Client: The target is a reverse transcriptase zinc-binding domain-containing protein from Solanaceae.

Target sequence: MYIAAKSQFQKVTWKNLVLGDVTIPRHLFILWLALNQRLATVDRLAKWKIDVPKECVLCTSQKEETLDHLFFECAYARSIWAALVGWLKEKHNVGSWEQELKWLIKRTNNSRPRAQVLTFLFAATIYYTWMERNKRRFQNQCITYAERVREIALQLHIKGQNMSKWKSMLEQLNRYSSGNNV

Starting minibinder: MVTKEDVKLYFDFIDNGDKEEAVEELKKIYNSDSKELQKALAKEFAKYFDEAENNPKMRKLILLMTKVTAEAT

Co-folded model of the target and the binder:
């Protein structure tokens, strides 16, 4: 009873991450699945008796791929999110999935540009981590976390070309990006 | 014009064995700019994900959609 009530409360509190108009639709699809614990991670595939290598393909830890590992015990995903949060100059140490959701909910409960950008970057982090995991398992393609950070930053600027409210913030980030993006 | 109800119908077609055309329509929905359709797609996917414990056809659908996301850019 208590566990079920806690899970229901957490679902209600994260709805702000998916209600806004700022997230790219493909990113929203993956984010929603992750928030509802419906990504087909290997621990779930194993319960269905689907034989795939258990270990995470994104990092070198040799740990089993679970949602909680991918976000953000995994060094690959953690490095992406930490770089983006640092790019926004947030003083924040990336923690577990639950810790990151709590941190985000408090900072994304409004429609100000910073909250919208933070939501956009989180959704992109979830999407590109999952995308890279799939490409490594099914397509023999490996892209570094640093390249993914650059791609996400580029997507933010492309999105921002149609977001007049973001103009001042993106100009500041653009100046910072040319000095700090790898 | 694709609607939320169409998403449910495409999953029903796959469940009933008419999967090749329905998969292509779901790919188009996944690649669309419609937030409403993406949310509907995710809700149907989650429903079939829950059913996969006892339904091998739903397991195959989940794997198919996972691979489809790897092909999208």
């Amino acid at each position: 009873m208590y566990i079920a009530a806690k899970s229901q409360f957490q679902k209600v509190t994260w709805k702000n991450l998916v209600l806004g108009d700022v997230t790219i639709p493909r990113h929203l699809f993956i984010l929603w699945l992750a928030l509802n614990q419906r990504l087909a991670t290997v621990d779930r595939l194993a319960k269905w008796k689907i034989d795939v290598p258990k270990e995470c393909v994104l990092c070198t830890s040799q740990k089993e791929e679970t949602l909680d590992h991918l976000f953000f015990e995994c060094a690959y995903a953690r490095s992406i999110w930490a770089a983006l949060v640092g790019w926004l100059k947030e003083k924040h140490n990336v923690g577990s999935w639950e810790q990151e959701l709590k941190w985000l909910i408090k900072r994304t409960n409004n429609s100000r540009p910073r909250a919208q950008v933070l939501t956009f970057l989180f959704a992109a982090t979830i999407y590109y981590t999952w995308m890279e995991r799939n490409k490594r398992r099914f397509q023999n393609q490996c892209i570094t976390y640093a390249e993914r950070v650059r791609e996400i930053a580029l997507q933010l600027h492309i999105k921002g070309q149609n977001m007049s409210k973001w103009k001042s913030m993106l100009e500041q980030l653009n100046r910072y990006s040319s000095g700090n993006n790898v | 014009m694709v609607t939320k109800e169409d998403v449910k119908l495409y999953f029903d077609f796959i469940d009933n064995g008419d999967k090749e055309e329905a998969v292509e329509e779901l790919k188009k929905i996944y690649n669309s700019d419609s937030k409403e359709l993406q949310k509907a797609l995710a809700k149907e996917f989650a429903k079939y994900f829950d059913e996969a414990e006892n339904n091998p056809k739903m397991r195959k659908l989940i794997l198919l959609m996972t691979k489809v996301t790897a092909e999208a850019t």

Consultant: Everything I say about structures and binding comes from computational prediction, not measurement.

Client: What does F49W, in the binder's third helix, do?

Consultant: It is predicted to weaken binding greatly. F49 lies against target R38, L39, A40, R44 and W48, whereas the variant has no reliable bound arrangement. Tryptophan's double ring may be too bulky here.

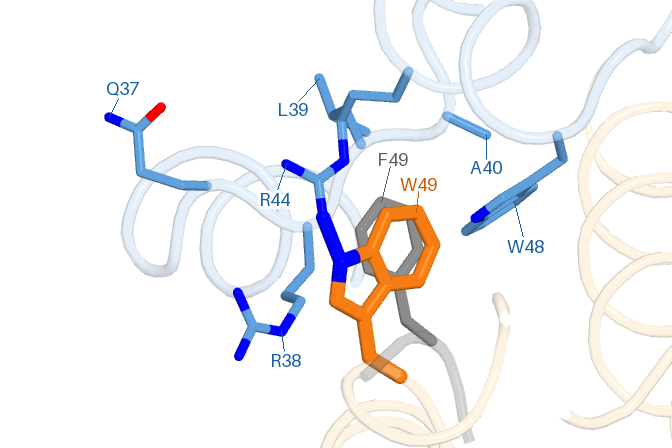
F49W near target R38, R44 and W48, with the old side chain gray, the new one orange and target residues blue. Only one of the repeated predictions is pictured each time, with dashes for its possible hydrogen bonds; the text counts only contacts that most of the models share.

Client: How about Q38N in helix 3 with A70N in helix 4?

Consultant: The calculation strongly disfavors the pair. In the parent, our best design so far, Q38 touches target P25 and A70 touches target N134. The variant cannot be placed with confidence, and either replacement could be responsible.

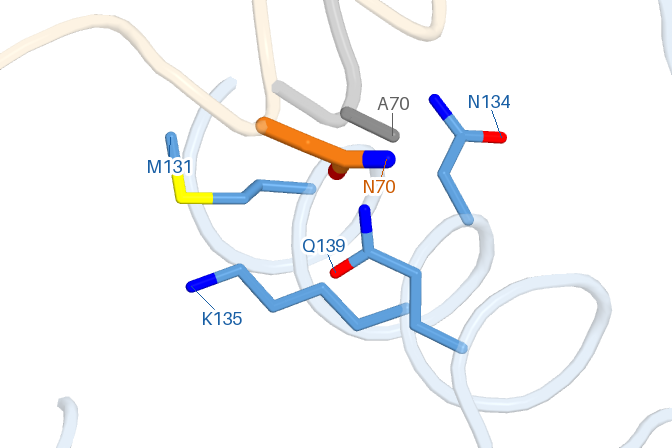
A70N near target M131, N134 and K135.

Client: And A70E alone?

Consultant: The predicted effect is strongly negative, again without a dependable complex. Alanine's methyl group sits against target N134, possibly leaving little room for a larger, polar side chain.

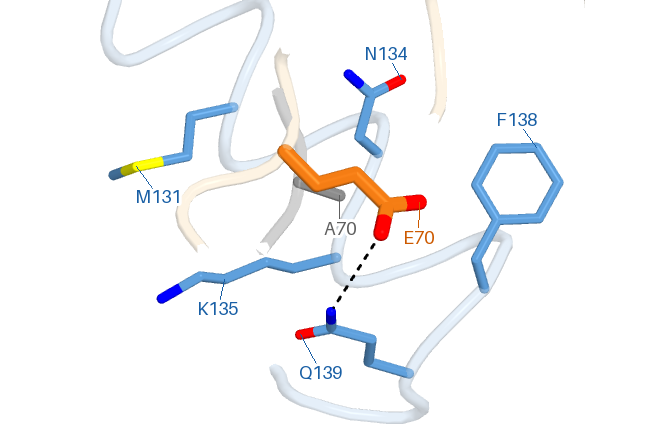
A70E near target N134, K135 and F138.

Client: What about T73S, at the binder's C-terminus?

Consultant: It is inferior by the score. T73 hydrogen-bonds through its backbone to target R26, while serine touches target M131 instead. Losing threonine's methyl group may let the tail shift.

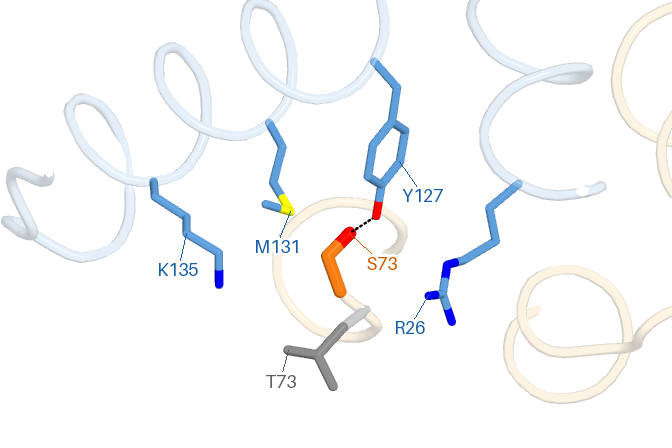
T73S near target R26 and M131.

Client: What happens with F45Y, in helix 3?

Consultant: The calculation favors it, so it becomes the parent. F45 rests on target L33, and tyrosine keeps that contact while also reaching target F29. The ring probably covers this hydrophobic patch more fully.

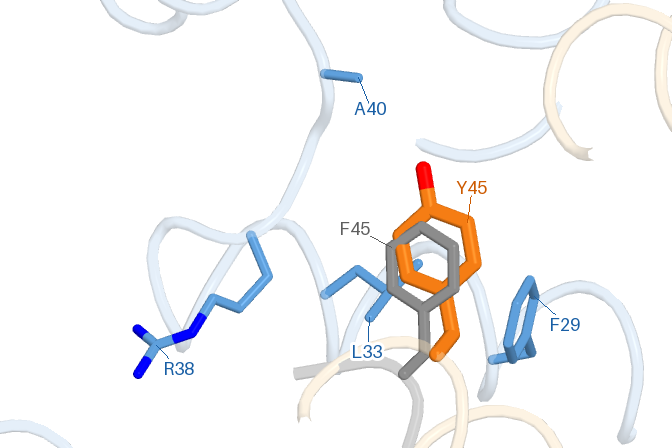
F45Y near target F29 and L33.

Client: And R59Y, in helix 4?

Consultant: I expect a much weaker binder. R59 lies against target W48, but with tyrosine no convincing complex emerges. A rigid ring may be unable to follow arginine's flexible chain along the indole.

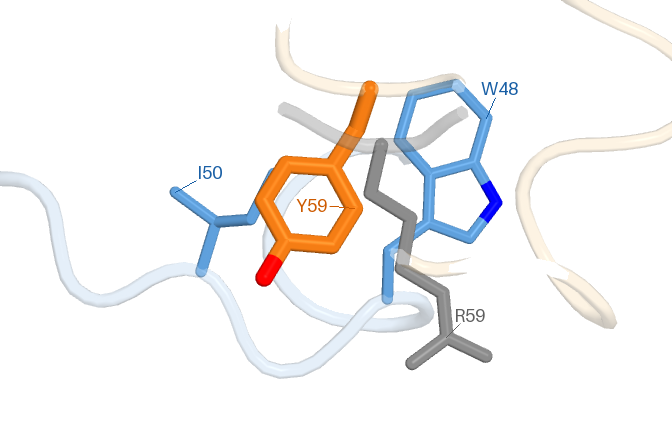
R59Y near target W48 and I50.

Client: Suppose we combine Y30W, in helix 2, with T73D?

Consultant: Together they are predicted to strengthen binding, and both carry forward. W30 keeps tyrosine's contacts with target R26 and F29 and adds target I30. T73 has no persistent contact in this parent, whereas D73 forms a salt bridge with target R26 and a hydrogen bond with target Y127. Binder D33 also reaches target P25, though binder T69 and A70 lose hydrogen bonds. A larger ring and a complementary charge could each help, but I cannot separate their effects.

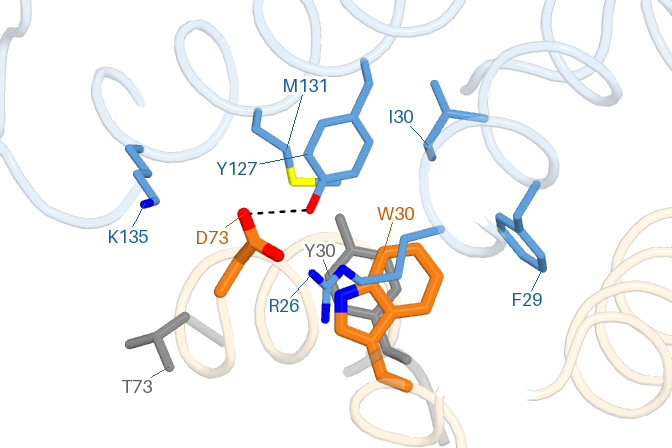
Y30W and T73D near target R26, F29, I30 and Y127.

Client: What about D33W, in the loop before helix 3, with A52M in that helix?

Consultant: This variant is far inferior by the score. The parent sets D33 against target P25 and A52 against target W48. Either larger side chain might crowd its neighbor, but the complex is too uncertain to tell.

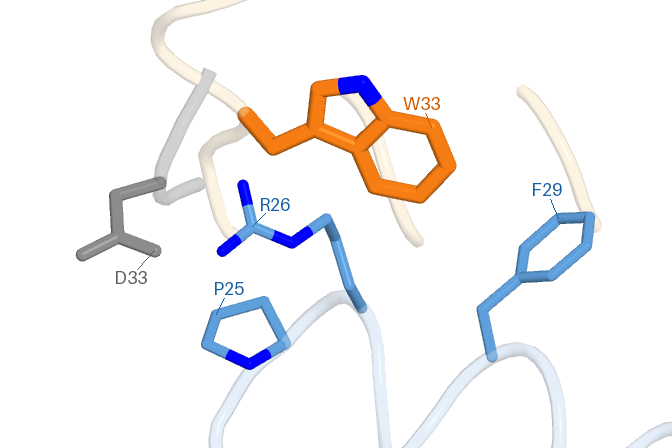
D33W laid onto the parent's pose, near target P25, R26 and F29.

Client: And S34M, in the same loop, with L63K in helix 4?

Consultant: The predicted effect is large and negative, with no trustworthy binding mode. S34 only grazes target P25, while L63 meets target I50 in this parent. Putting a charge into that hydrophobic contact is a plausible cause, though S34M may contribute.

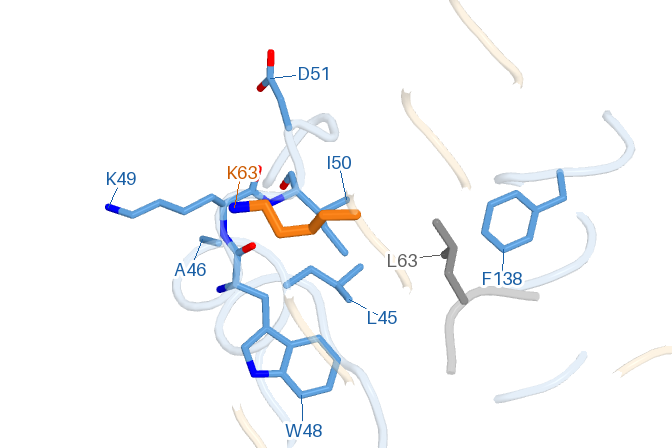
L63K laid onto the parent's pose, near target L45, I50 and F138.

Client: How does D33M fare with E53I, in helix 3?

Consultant: The pair is predicted to weaken binding sharply, and its placement is unresolved. D33 touches target P25, and E53 forms a salt bridge with target K47 that isoleucine cannot make. Both replacements remove a negative charge, so either may matter.

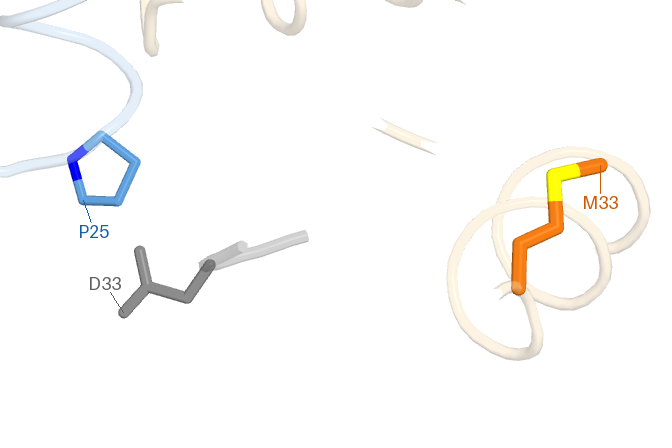
D33M laid onto the parent's pose, near target P25.

Client: What does Q38M do?

Consultant: It gives what is expected to be a stronger binder, our new parent. Glutamine touches only target P25, while methionine extends to target R26 and F29 too. A flexible, nonpolar chain seems to suit the proline and aromatic rings there.

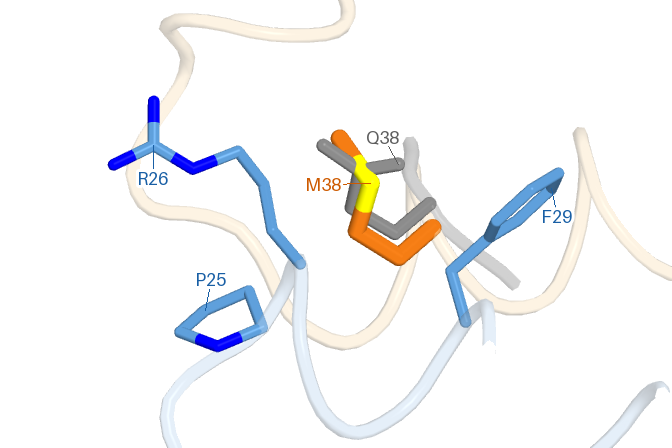
Q38M near target P25, R26 and F29.

Client: And D33F with T66H, in helix 4?

Consultant: The calculation disfavors them. Position 33 merely brushes target P25 with either residue. T66 touches target N134, and histidine adds packing on target A40, W130 and F138, plus hydrogen bonds to target R133 and the A40 backbone. Elsewhere some contacts form, but binder R59 loses its hydrogen bond to the target W48 backbone, D73 its salt bridge to target K135, and W30 its contact with target M131. Those losses may outweigh the gains.

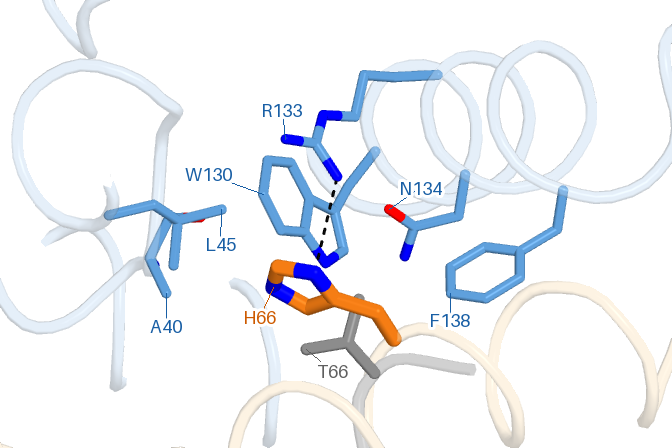
T66H near target A40, W130, R133 and N134.

Client: What about F49Y?

Consultant: The predicted effect is neutral, so the parent stays. Tyrosine preserves phenylalanine's packing and adds hydrogen bonds to target R44 and the L39 backbone. These may only repay the cost of taking the hydroxyl out of water.

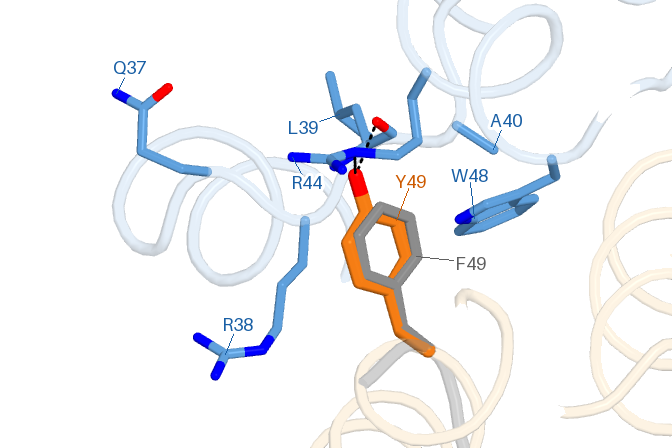
F49Y near target L39, R44 and W48.

Client: And K43G with A46G, both in helix 3?

Consultant: They leave the score about level, and neither is kept. Position 43 has no lasting target contact either way. A46 touches target W32, whereas glycine only skims target R38. Binder W30 and Y45 each lose some packing too, so these contacts seem to matter little in this parent.

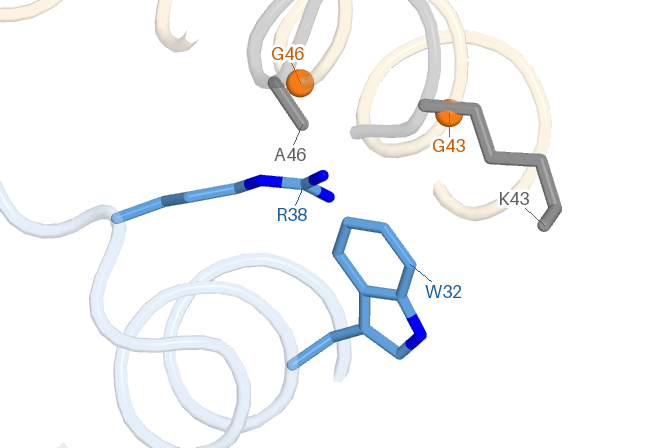
K43G and A46G near target W32 and R38.

Client: How about M38V with K43V?

Consultant: I expect a weaker binder. V38 retains target P25 but gives up R26 and F29, and binder W30 loses target M131. Position 43 still makes no regular contact. The shorter reach at 38 is the likelier cause, although valine also suits helices poorly at either position.

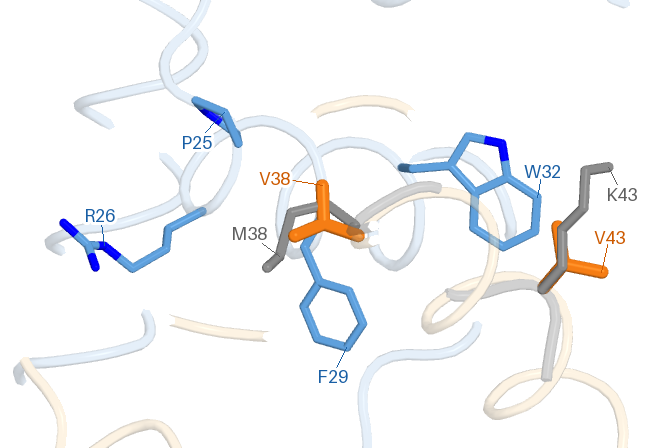
M38V and K43V near target P25, R26, F29 and W32.

Client: What if A46F accompanies F49Y?

Consultant: That variant is superior by the score and becomes the parent. A46 touches only target W32, while F46 spreads across target W32, L33, N36 and R38. Y49 lets go of target A40 but hydrogen-bonds to the L39 backbone. Binder Y45 trades its contact with target F29 for a hydrogen bond to the target R38 backbone, and binder K39 and T69 gain packing. Since F49Y alone is neutral, filling the space at 46 probably drives the gain, perhaps with help from Y49.

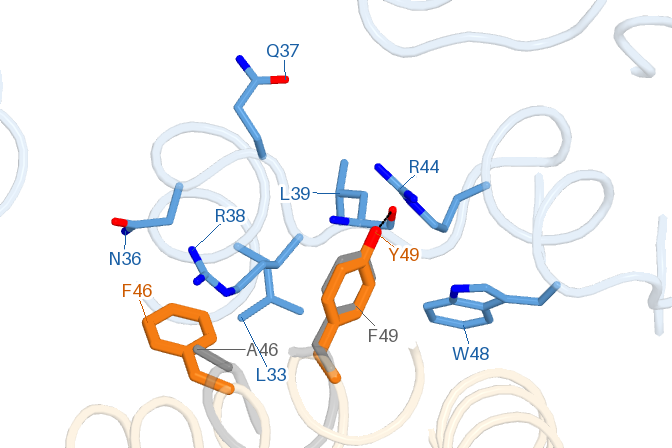
A46F and F49Y near target L33, N36, R38 and L39.

Client: And Y45S?

Consultant: It is strongly disfavored by the calculation. Y45 packs against target L33 and R38 and hydrogen-bonds to the R38 backbone, while serine holds no contact. Binder Y49 also loses its hydrogen bond, and T69 and D73 lose packing. A hydroxyl apparently needs the ring to deliver it to the target.

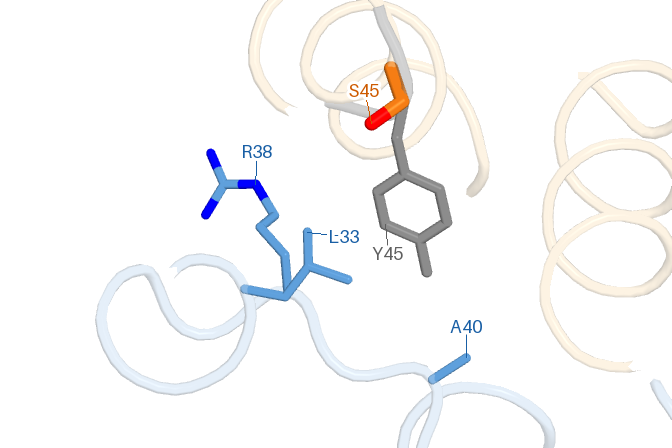
Y45S near target L33, R38 and A40.

Client: What about L41V, in helix 3?

Consultant: It is predicted to weaken binding. Both residues touch target F29, but binder M38 loses target R26, and T69 and D73 lose target M131 and K135, respectively, while L63 gains target I50. The shorter, branched valine may alter how the binder sits.

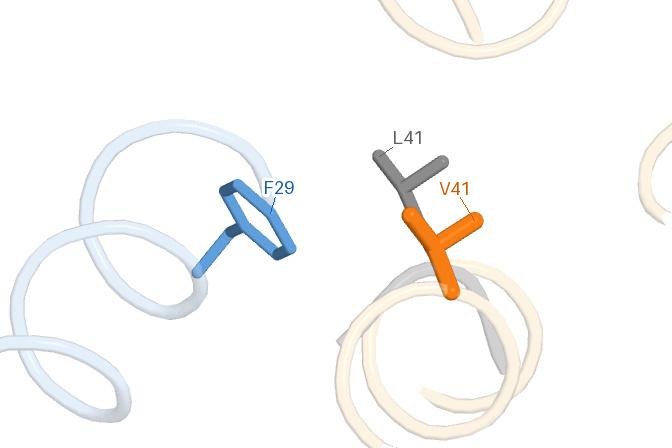
L41V near target F29.

Client: Which design comes out best overall?

Consultant: The one carrying Y30W, Q38M, F45Y, A46F, F49Y and T73D. It is expected to be a much stronger binder than the starting design, and its modelled interface is confident.

Final sequence: MVTKEDVKLYFDFIDNGDKEEAVEELKKIWNSDSKELMKALAKEYFKYYDEAENNPKMRKLILLMTKVTAEAD

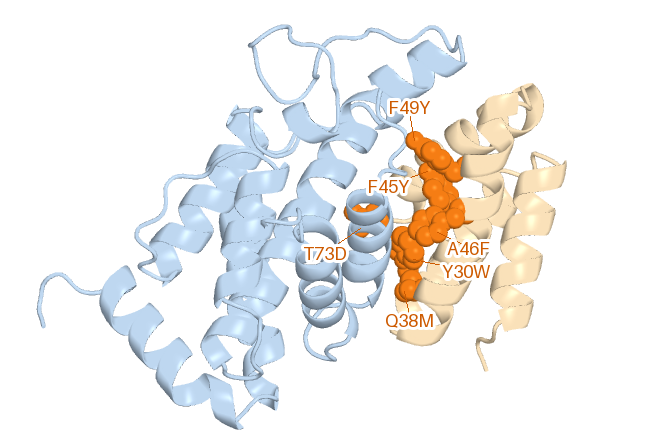
The final complex, with the target pale blue, the binder pale orange and side chains differing from the start as orange spheres.

Client: What does this target want from a binder?

Consultant: The predictions favor broad hydrophobic coverage, mostly from helix 3. Binder W30, M38 and L41 gather around target F29, with long nonpolar chains preferred at 38 and 41. Aromatic rings at 45 and 46 cover target L33 and R38, with F46 also reaching target W32. Position 49, beside target R44 and W48, takes phenylalanine or tyrosine.

Around that core, the models favor keeping arginine at 59 against target W48, leucine at 63 near target F138, and alanine at 70 against target N134. Acidic residues complement the target's basic ones: in the final design, binder D50, E53 and D73 pair with target R38, R44 and K135, respectively.

The predictions argue against tryptophan at 49, tyrosine at 59, glutamate at 70, and shortening 41, 45 or probably 38. Hydrophobic residues at 33 and lysine at 63 also look risky, though they appear only in paired replacements. Extra contacts alone do not ensure better predicted binding, especially when existing ones are displaced.